The target was a DUF5615 domain-containing protein from a Chloroflexota bacterium. Its binding site lay along an exposed strand near the C-terminus, with neighboring loops and helices.

Target sequence: MNIFVDENVPLQIVALLRAEGYQVEYVMRQVEDRIILENAYKQRALLITSDKDFERLVLDERKPTAGILLLRVSRTIPIRDRAKILVDVLKHRKNELQGAFTTLTEAIIDIRRPLP

Starting 91-residue minibinder: QERYRAPPAIVPFVDSKGEEREVILIFRYPADSGAEEDREEFYRLLREAAYKDGPKALKEVAEKIIEKVENNPSQKEIVKALKKLLKEVLN

Predicted complex (target, then binder):
């Protein structure tokens, strides 16, 4: 599974994802969100981000995606526990994340599939 | 070391806009706490409500579970998850 992450995803989380065998790439800064989304789709990459603008692009404008995971786990949760939550979701819910706009918190996973 | 379990999925439902949505409660409990059997029953009730009767029934079942267990410290994680479901998904 290829994963794109934005700059706000901590390096400790990226390191744990790579240790689990995921191919993780940081998206370029100063690239428009539409271009980031297009590049992730071309690579069939799951985009992990804290940027809510991708919600509009995927759910309202219906831009193609291989999946968006909006990372909303509280910063009061220790970083290792936040990373473990993310890794557990990637391991056990991979098929459900494909093509979906998913919001991940410490309490719920909200998986949204836009109409065609 | 943790002996918590990941919760099962709440089944998919169609929201008021006609979009397919699936909500999964995330929480962990200490093993052998006794709360696990109650949680499985709660998940069954939530899944049945969502599957058979849609988001209004899901909301009502979530509210009833909260009322039943909101003062029980061993169930604080499911209360937290259900409150977030009500506030952010089923508003």
């Amino acid at each position: 599974m290829n994963i794109f992450v934005d700059e706000n995803v901590p390096l400790q989380i990226v390191a744990l994802l790579r240790a689990e065998g995921y191919q993780v790439e940081y998206v370029m800064r100063q690239v428009e969100d539409r271009i980031i989304l297009e590049n992730a789709y071309k690579q069939r990459a799951l985009l992990i981000t804290s940027d809510k603008d991708f919600e509009r692009l995927v759910l309202d404008e219906r831009k193609p995606t291989a999946g968006i995971l909006l990372l909303r786990v509280s910063r009061t949760i220790p970083i290792r526990d936040r990373a473990k939550i993310l890794v557990d979701v990637l391991k056990h819910r991979k098929n459900e994340l494909q093509g979906a706009f998913t919001t991940l918190t410490e309490a719920i996973i909200d998986i949204r599939r836009p109409l065609p | 070391q943790e002996r918590y379990r990941a919760p099962p999925a709440i089944v998919p439902f169609v929201d008021s806009k006609g979009e397919e949505r699936e909500v999964i409660l995330i929480f962990r409990y200490p093993a052998d706490s006794g709360a696990e059997e109650d949680r499985e029953e709660f998940y069954r009730l939530l899944r049945e409500a969502a599957y058979k009767d849609g988001p209004k029934a899901l909301k009502e079942v979530a509210e009833k579970i909260i009322e039943k267990v909101e003062n029980n410290p061993s169930q604080k994680e499911i209360v937290k998850a259900l409150k977030k479901l009500l506030k952010e998904v089923l508003n």

All structures and binding outcomes here came from prediction, and none was measured. Each candidate was compared with the template, the best design up to that point. Mutations always refer to the binder.

The first candidate was I26K. In the loop after binder strand 2, I26 had packed against target E106 through I109 and made a backbone hydrogen bond with A107. Computed binding went down. No reliable pose emerged, perhaps because a charge suited this largely nonpolar patch poorly.

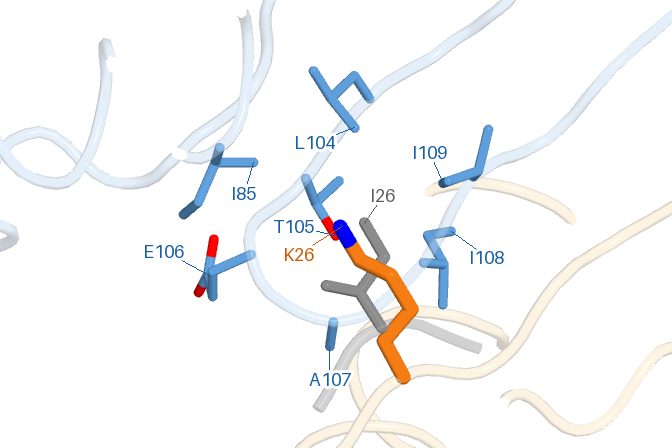
I26K beside target E106 through I109, with the old side chain gray, the new one orange and target residues blue. Throughout, dashed lines are the polar contacts of just the one model drawn; some don't hold up in repeat predictions, and the text doesn't count them.

E22V+I24L altered strand 2, where both residues had hydrogen-bonded to the target backbone. E22 had sat near the like-charged target E96, and I24 against target R93 and I109. The pair was predicted to be neutral and was not kept. The charge conflict vanished and L24 also reached target I111, but the backbone bonds, which probably mattered more, were unchanged.

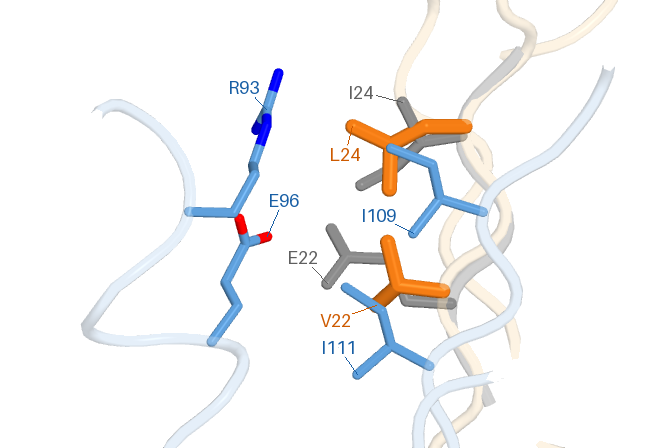
E22V+I24L with target R93, E96, I109 and I111.

E88M replaced a helix 3 glutamate that had no steady target contact. It was predicted to weaken binding greatly. The complex could not be modelled confidently, and the contacts offered no explanation.

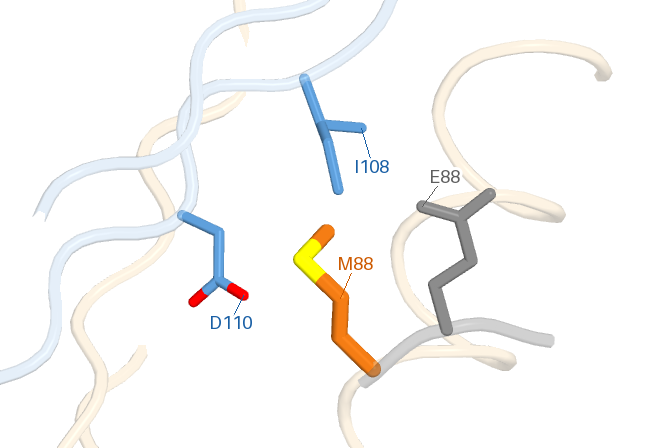
E88M laid onto the template's pose, near target I108 and D110.

E2M changed an N-terminal loop residue with no lasting target partner. Computed binding stayed level, and the template stood. Methionine found no partner either.

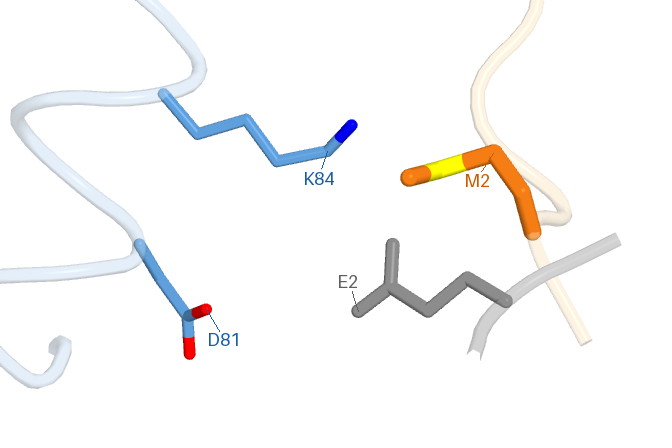
E2M with target D81 and K84.

Next came R21M+L25F+V89A. On strand 2, R21 had formed a salt bridge with target D110 and leaned on R112, while L25 had grazed target A107 and I108. V89, in helix 3, had rested on target D110. The candidate came out even in the prediction and was set aside. It docked differently, with M21 against target R113 and P114, F25 making only light contact and A89 disengaged. The new packing may have offset the lost salt bridge.

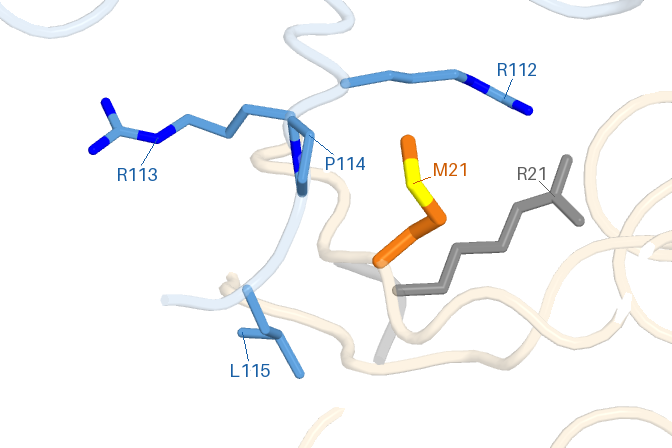
R21M near target R112 through L115, with the old binder laid onto the new pose.

In K17R+E20K+I26L, loop residue K17 had lain near the like-charged target R112, strand residue E20 had bonded to the backbone of target R113, and I26 had covered target E106 through I109. This candidate was predicted to bind more tightly and became the template. R17 gained a salt bridge with target D60, L26 preserved the isoleucine's contacts, and K20 only brushed the target. The new bridge was a plausible cause, though no mutation was tested alone.

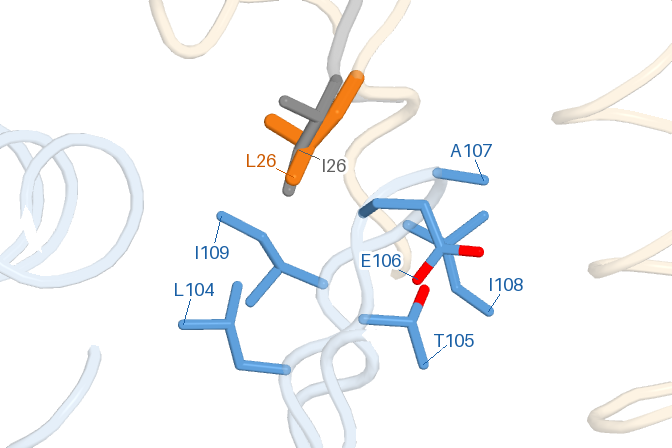
I26L with target E106, A107, I108 and I109.

A6G+P7I+V89F involved two loop residues and helix 3. A6 had lacked a steady contact, the P7 backbone had hydrogen-bonded to target R93, and V89 had touched target D110. The set was predicted to be strongly deleterious. No dependable pose remained; a loosened loop or a crowding phenylalanine could have been responsible.

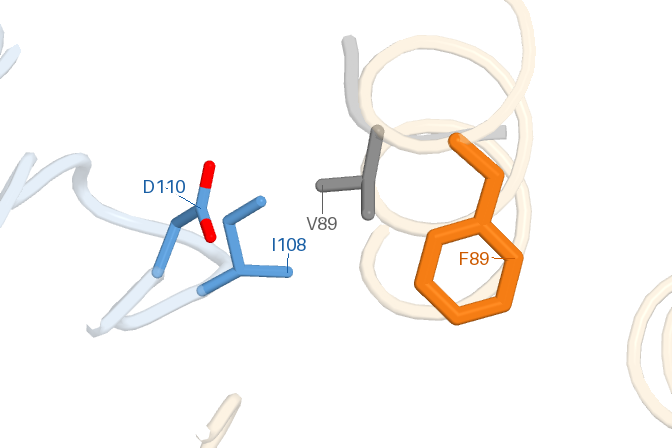
V89F laid onto the template's pose, near target I108 and D110.

A6L+V23A paired that same loop alanine with a strand 2 valine that had packed on target I108. Computed binding fell sharply, leaving no trustworthy pose. Trimming the valine may have removed nonpolar support, but the leucine could equally have been at fault.

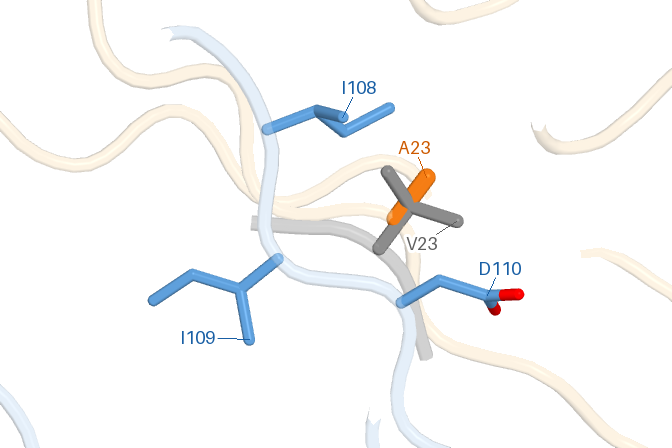
V23A with target I108, I109 and D110.

R17Q+E22F+V89I changed the arginine bridging to target D60, the glutamate backbone-bonded to target I111 and the valine on target D110. It came out far behind in the prediction, and its placement was uncertain. Glutamine could not form a salt bridge, although that loss was inseparable from the added bulk elsewhere.

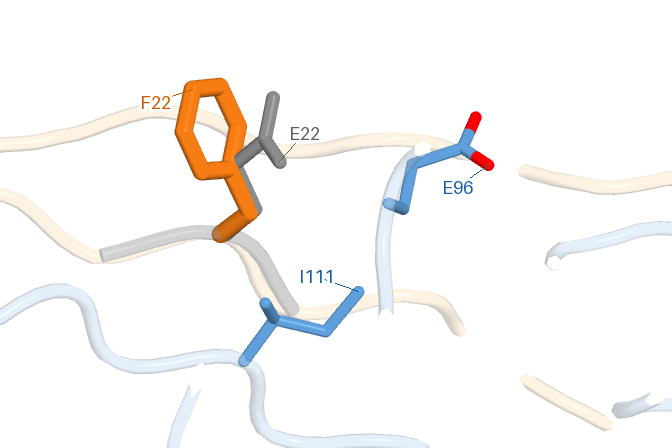
E22F with target E96 and I111.

L26K exchanged the leucine lying across target E106 through I109. It was predicted to bind more weakly. K26 kept the backbone bond to target A107 and gained a salt bridge with target D88, but packed only on I109. Binder A81 also lost target A107, while binder E19 and K84 gained contacts. The added polar interactions apparently did not repay the lost packing.

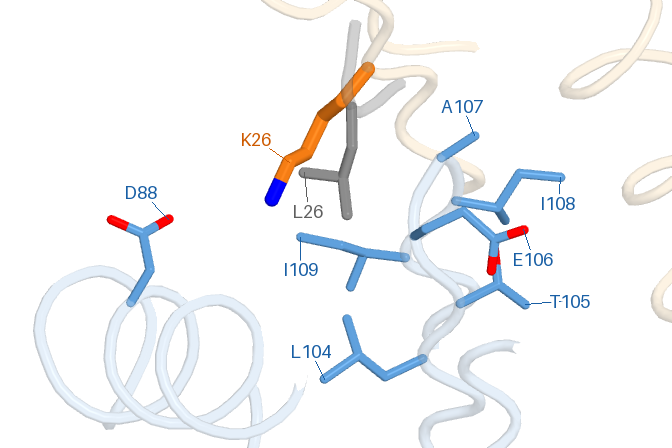
L26K with target D88 and E106 through I109.

In A6L+E19K+I24L, A6 had been without a partner, strand residue E19 had bridged to target R112 and touched L115, and I24 had packed on target R93 and I109. Computed binding dropped steeply, with no credible pose. I24L had been tolerated earlier, so suspicion fell on the charge reversal beside an arginine, or on A6L.

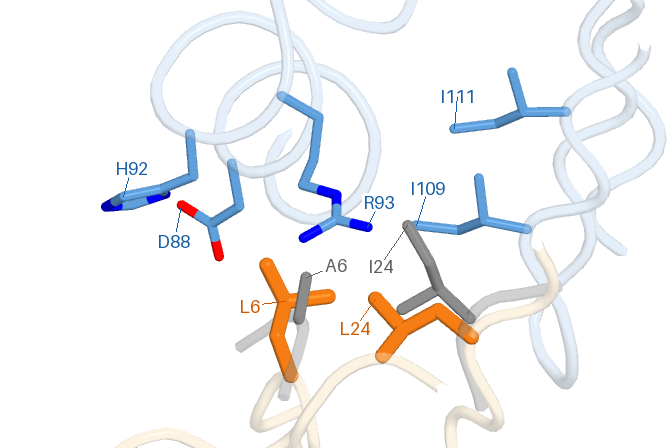
A6L+I24L with target D88, H92, R93, I109 and I111.

L26R again replaced the leucine covering target E106 through I109. The mutation was predicted to be deleterious. Arginine reached target D88 and retained the backbone bond, but gave up the leucine's packing, and helix 3 contacts shifted. Together with both lysine candidates, this suggested that position 26 preferred a hydrophobic side chain to a positive one.

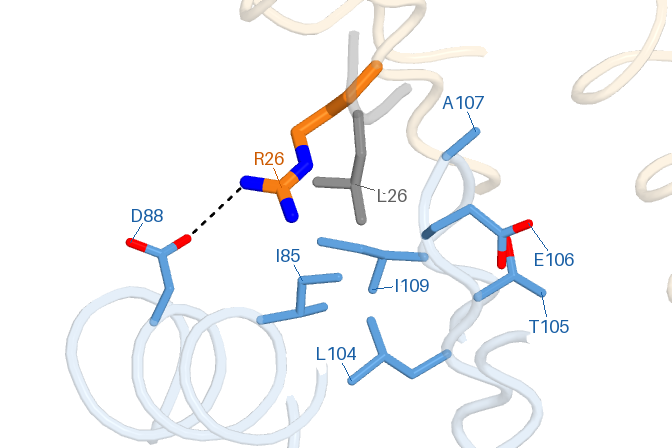
L26R with target D88, E106, A107 and I109.

E88M was then tried on the current template, where E88 still had no steady contact. It was predicted to strengthen binding and was carried forward. M88 packed against target T103, T105, I108 and D110, plausibly because a flexible, uncharged chain could settle across the strand's face beside an acid. The same mutation had fared far worse before K17R+E20K+I26L, so its predicted benefit depended on the background, for reasons the contacts did not reveal.

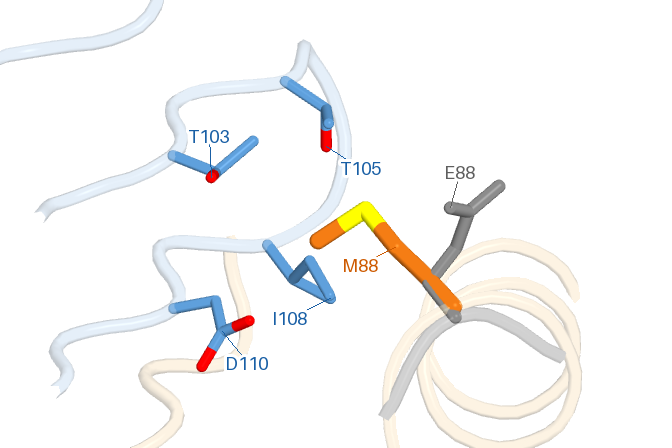
E88M with target T103, T105, I108 and D110.

P8W+E22Y replaced a loop proline that had skimmed target R93 and the glutamate paired with the backbone of target I111. The candidate was predicted to bind much more weakly. No convincing pose was found, and either large ring might have obstructed docking.

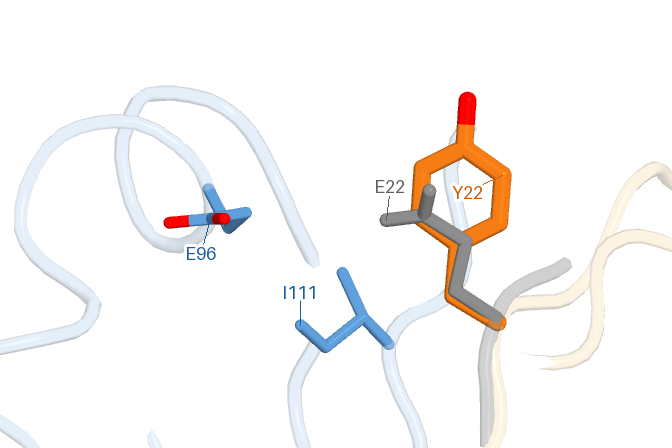
E22Y with target E96 and I111.

E22N+K80P+K84Q combined that strand position with two helix 3 lysines. K80 had lightly touched target E106 and A107, and K84 had packed on target A107 and I108. Computed binding went down markedly, and docking became unreliable. Proline may have disrupted the helix, though its effect was not isolated.

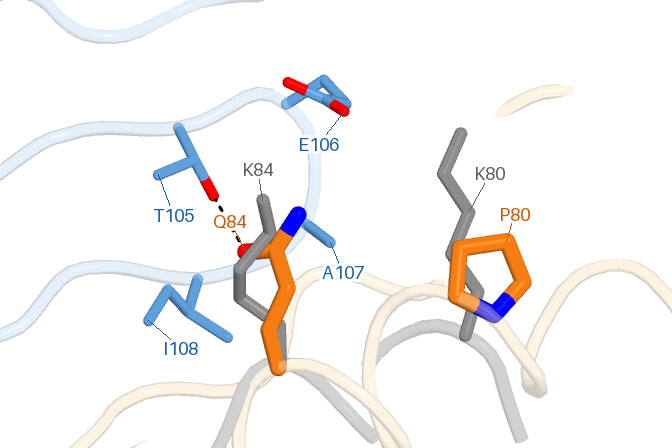
K80P+K84Q with target T105 through I108.

In R39Y+A81V, R39 of helix 1 had made no steady target contact, while A81 of helix 3 had rested on target A107. The pair came out ahead in the prediction and became the template. Y39 remained off the interface, and V81 only grazed target A107 and I108. Binder L25 took over packing on target I108 from binder V23 and L26. This small rearrangement did not clearly explain the gain.

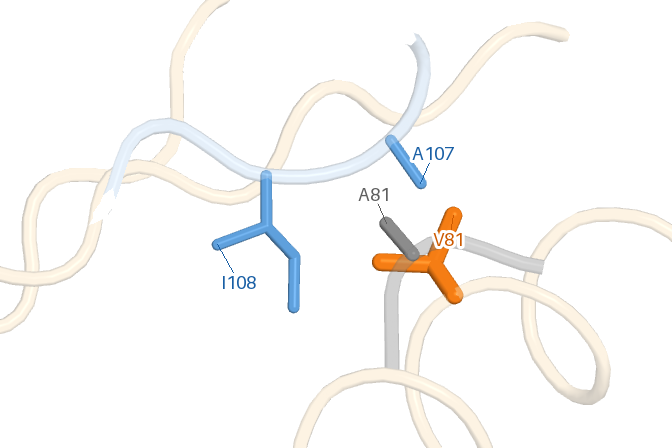
A81V with target A107 and I108.

E22P+L25V changed the strand 2 residues that had bonded to the backbone of target I111 and packed on target I108, respectively. It was predicted to be highly deleterious and yielded no reliable pose. Proline lacks the amide hydrogen used in strand pairing, a likely problem here, although the shorter valine may have contributed.

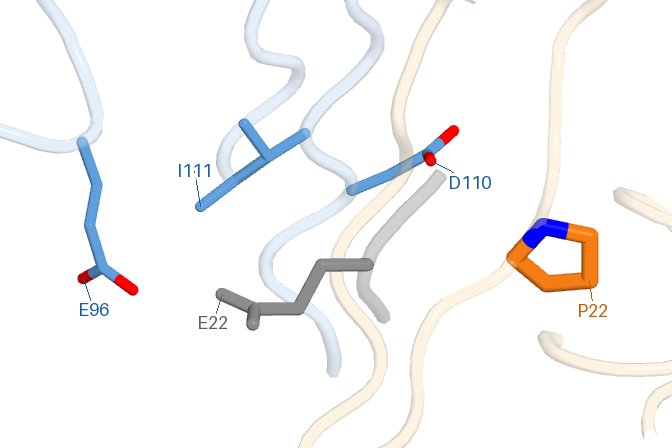
E22P laid onto the template's pose, near target E96, D110 and I111.

The best design overall carried K17R+E20K+I26L+R39Y+A81V+E88M. It was predicted to bind far more tightly than the starting design, with a confidently modelled interface.

Final sequence: QERYRAPPAIVPFVDSRGEKREVILLFRYPADSGAEEDYEEFYRLLREAAYKDGPKALKEVAEKIIEKVENNPSQKEIVKVLKKLLKMVLN

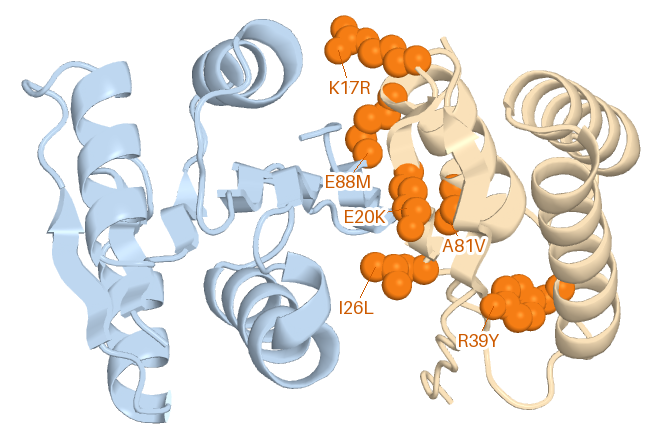
The final complex, with the target pale blue, the binder pale orange and side chains that differ from the start as orange spheres.

The predictions favored a binder that paired along the target's exposed strand, with binder positions 20, 22, 24 and 26 hydrogen-bonding to the backbone of target R113, I111, I109 and A107. Aliphatic side chains suited binder positions 24 to 26, over target I108 and I109. Helix 3 added packing from K84, V89 and, in the later background, M88. Charges fitted at the other end of the strand, where binder R17, E19 and R21 met target D60, R62 and D110, respectively, although R21 was replaceable in a different pose.

The clearest thing to avoid was a positive charge at binder position 26, even with a salt bridge on offer. More tentatively, since they appeared only in combinations, the predictions disfavored aromatic rings or proline at binder position 22, proline in helix 3, charge reversal at 19 and changes to loop positions 6 to 8.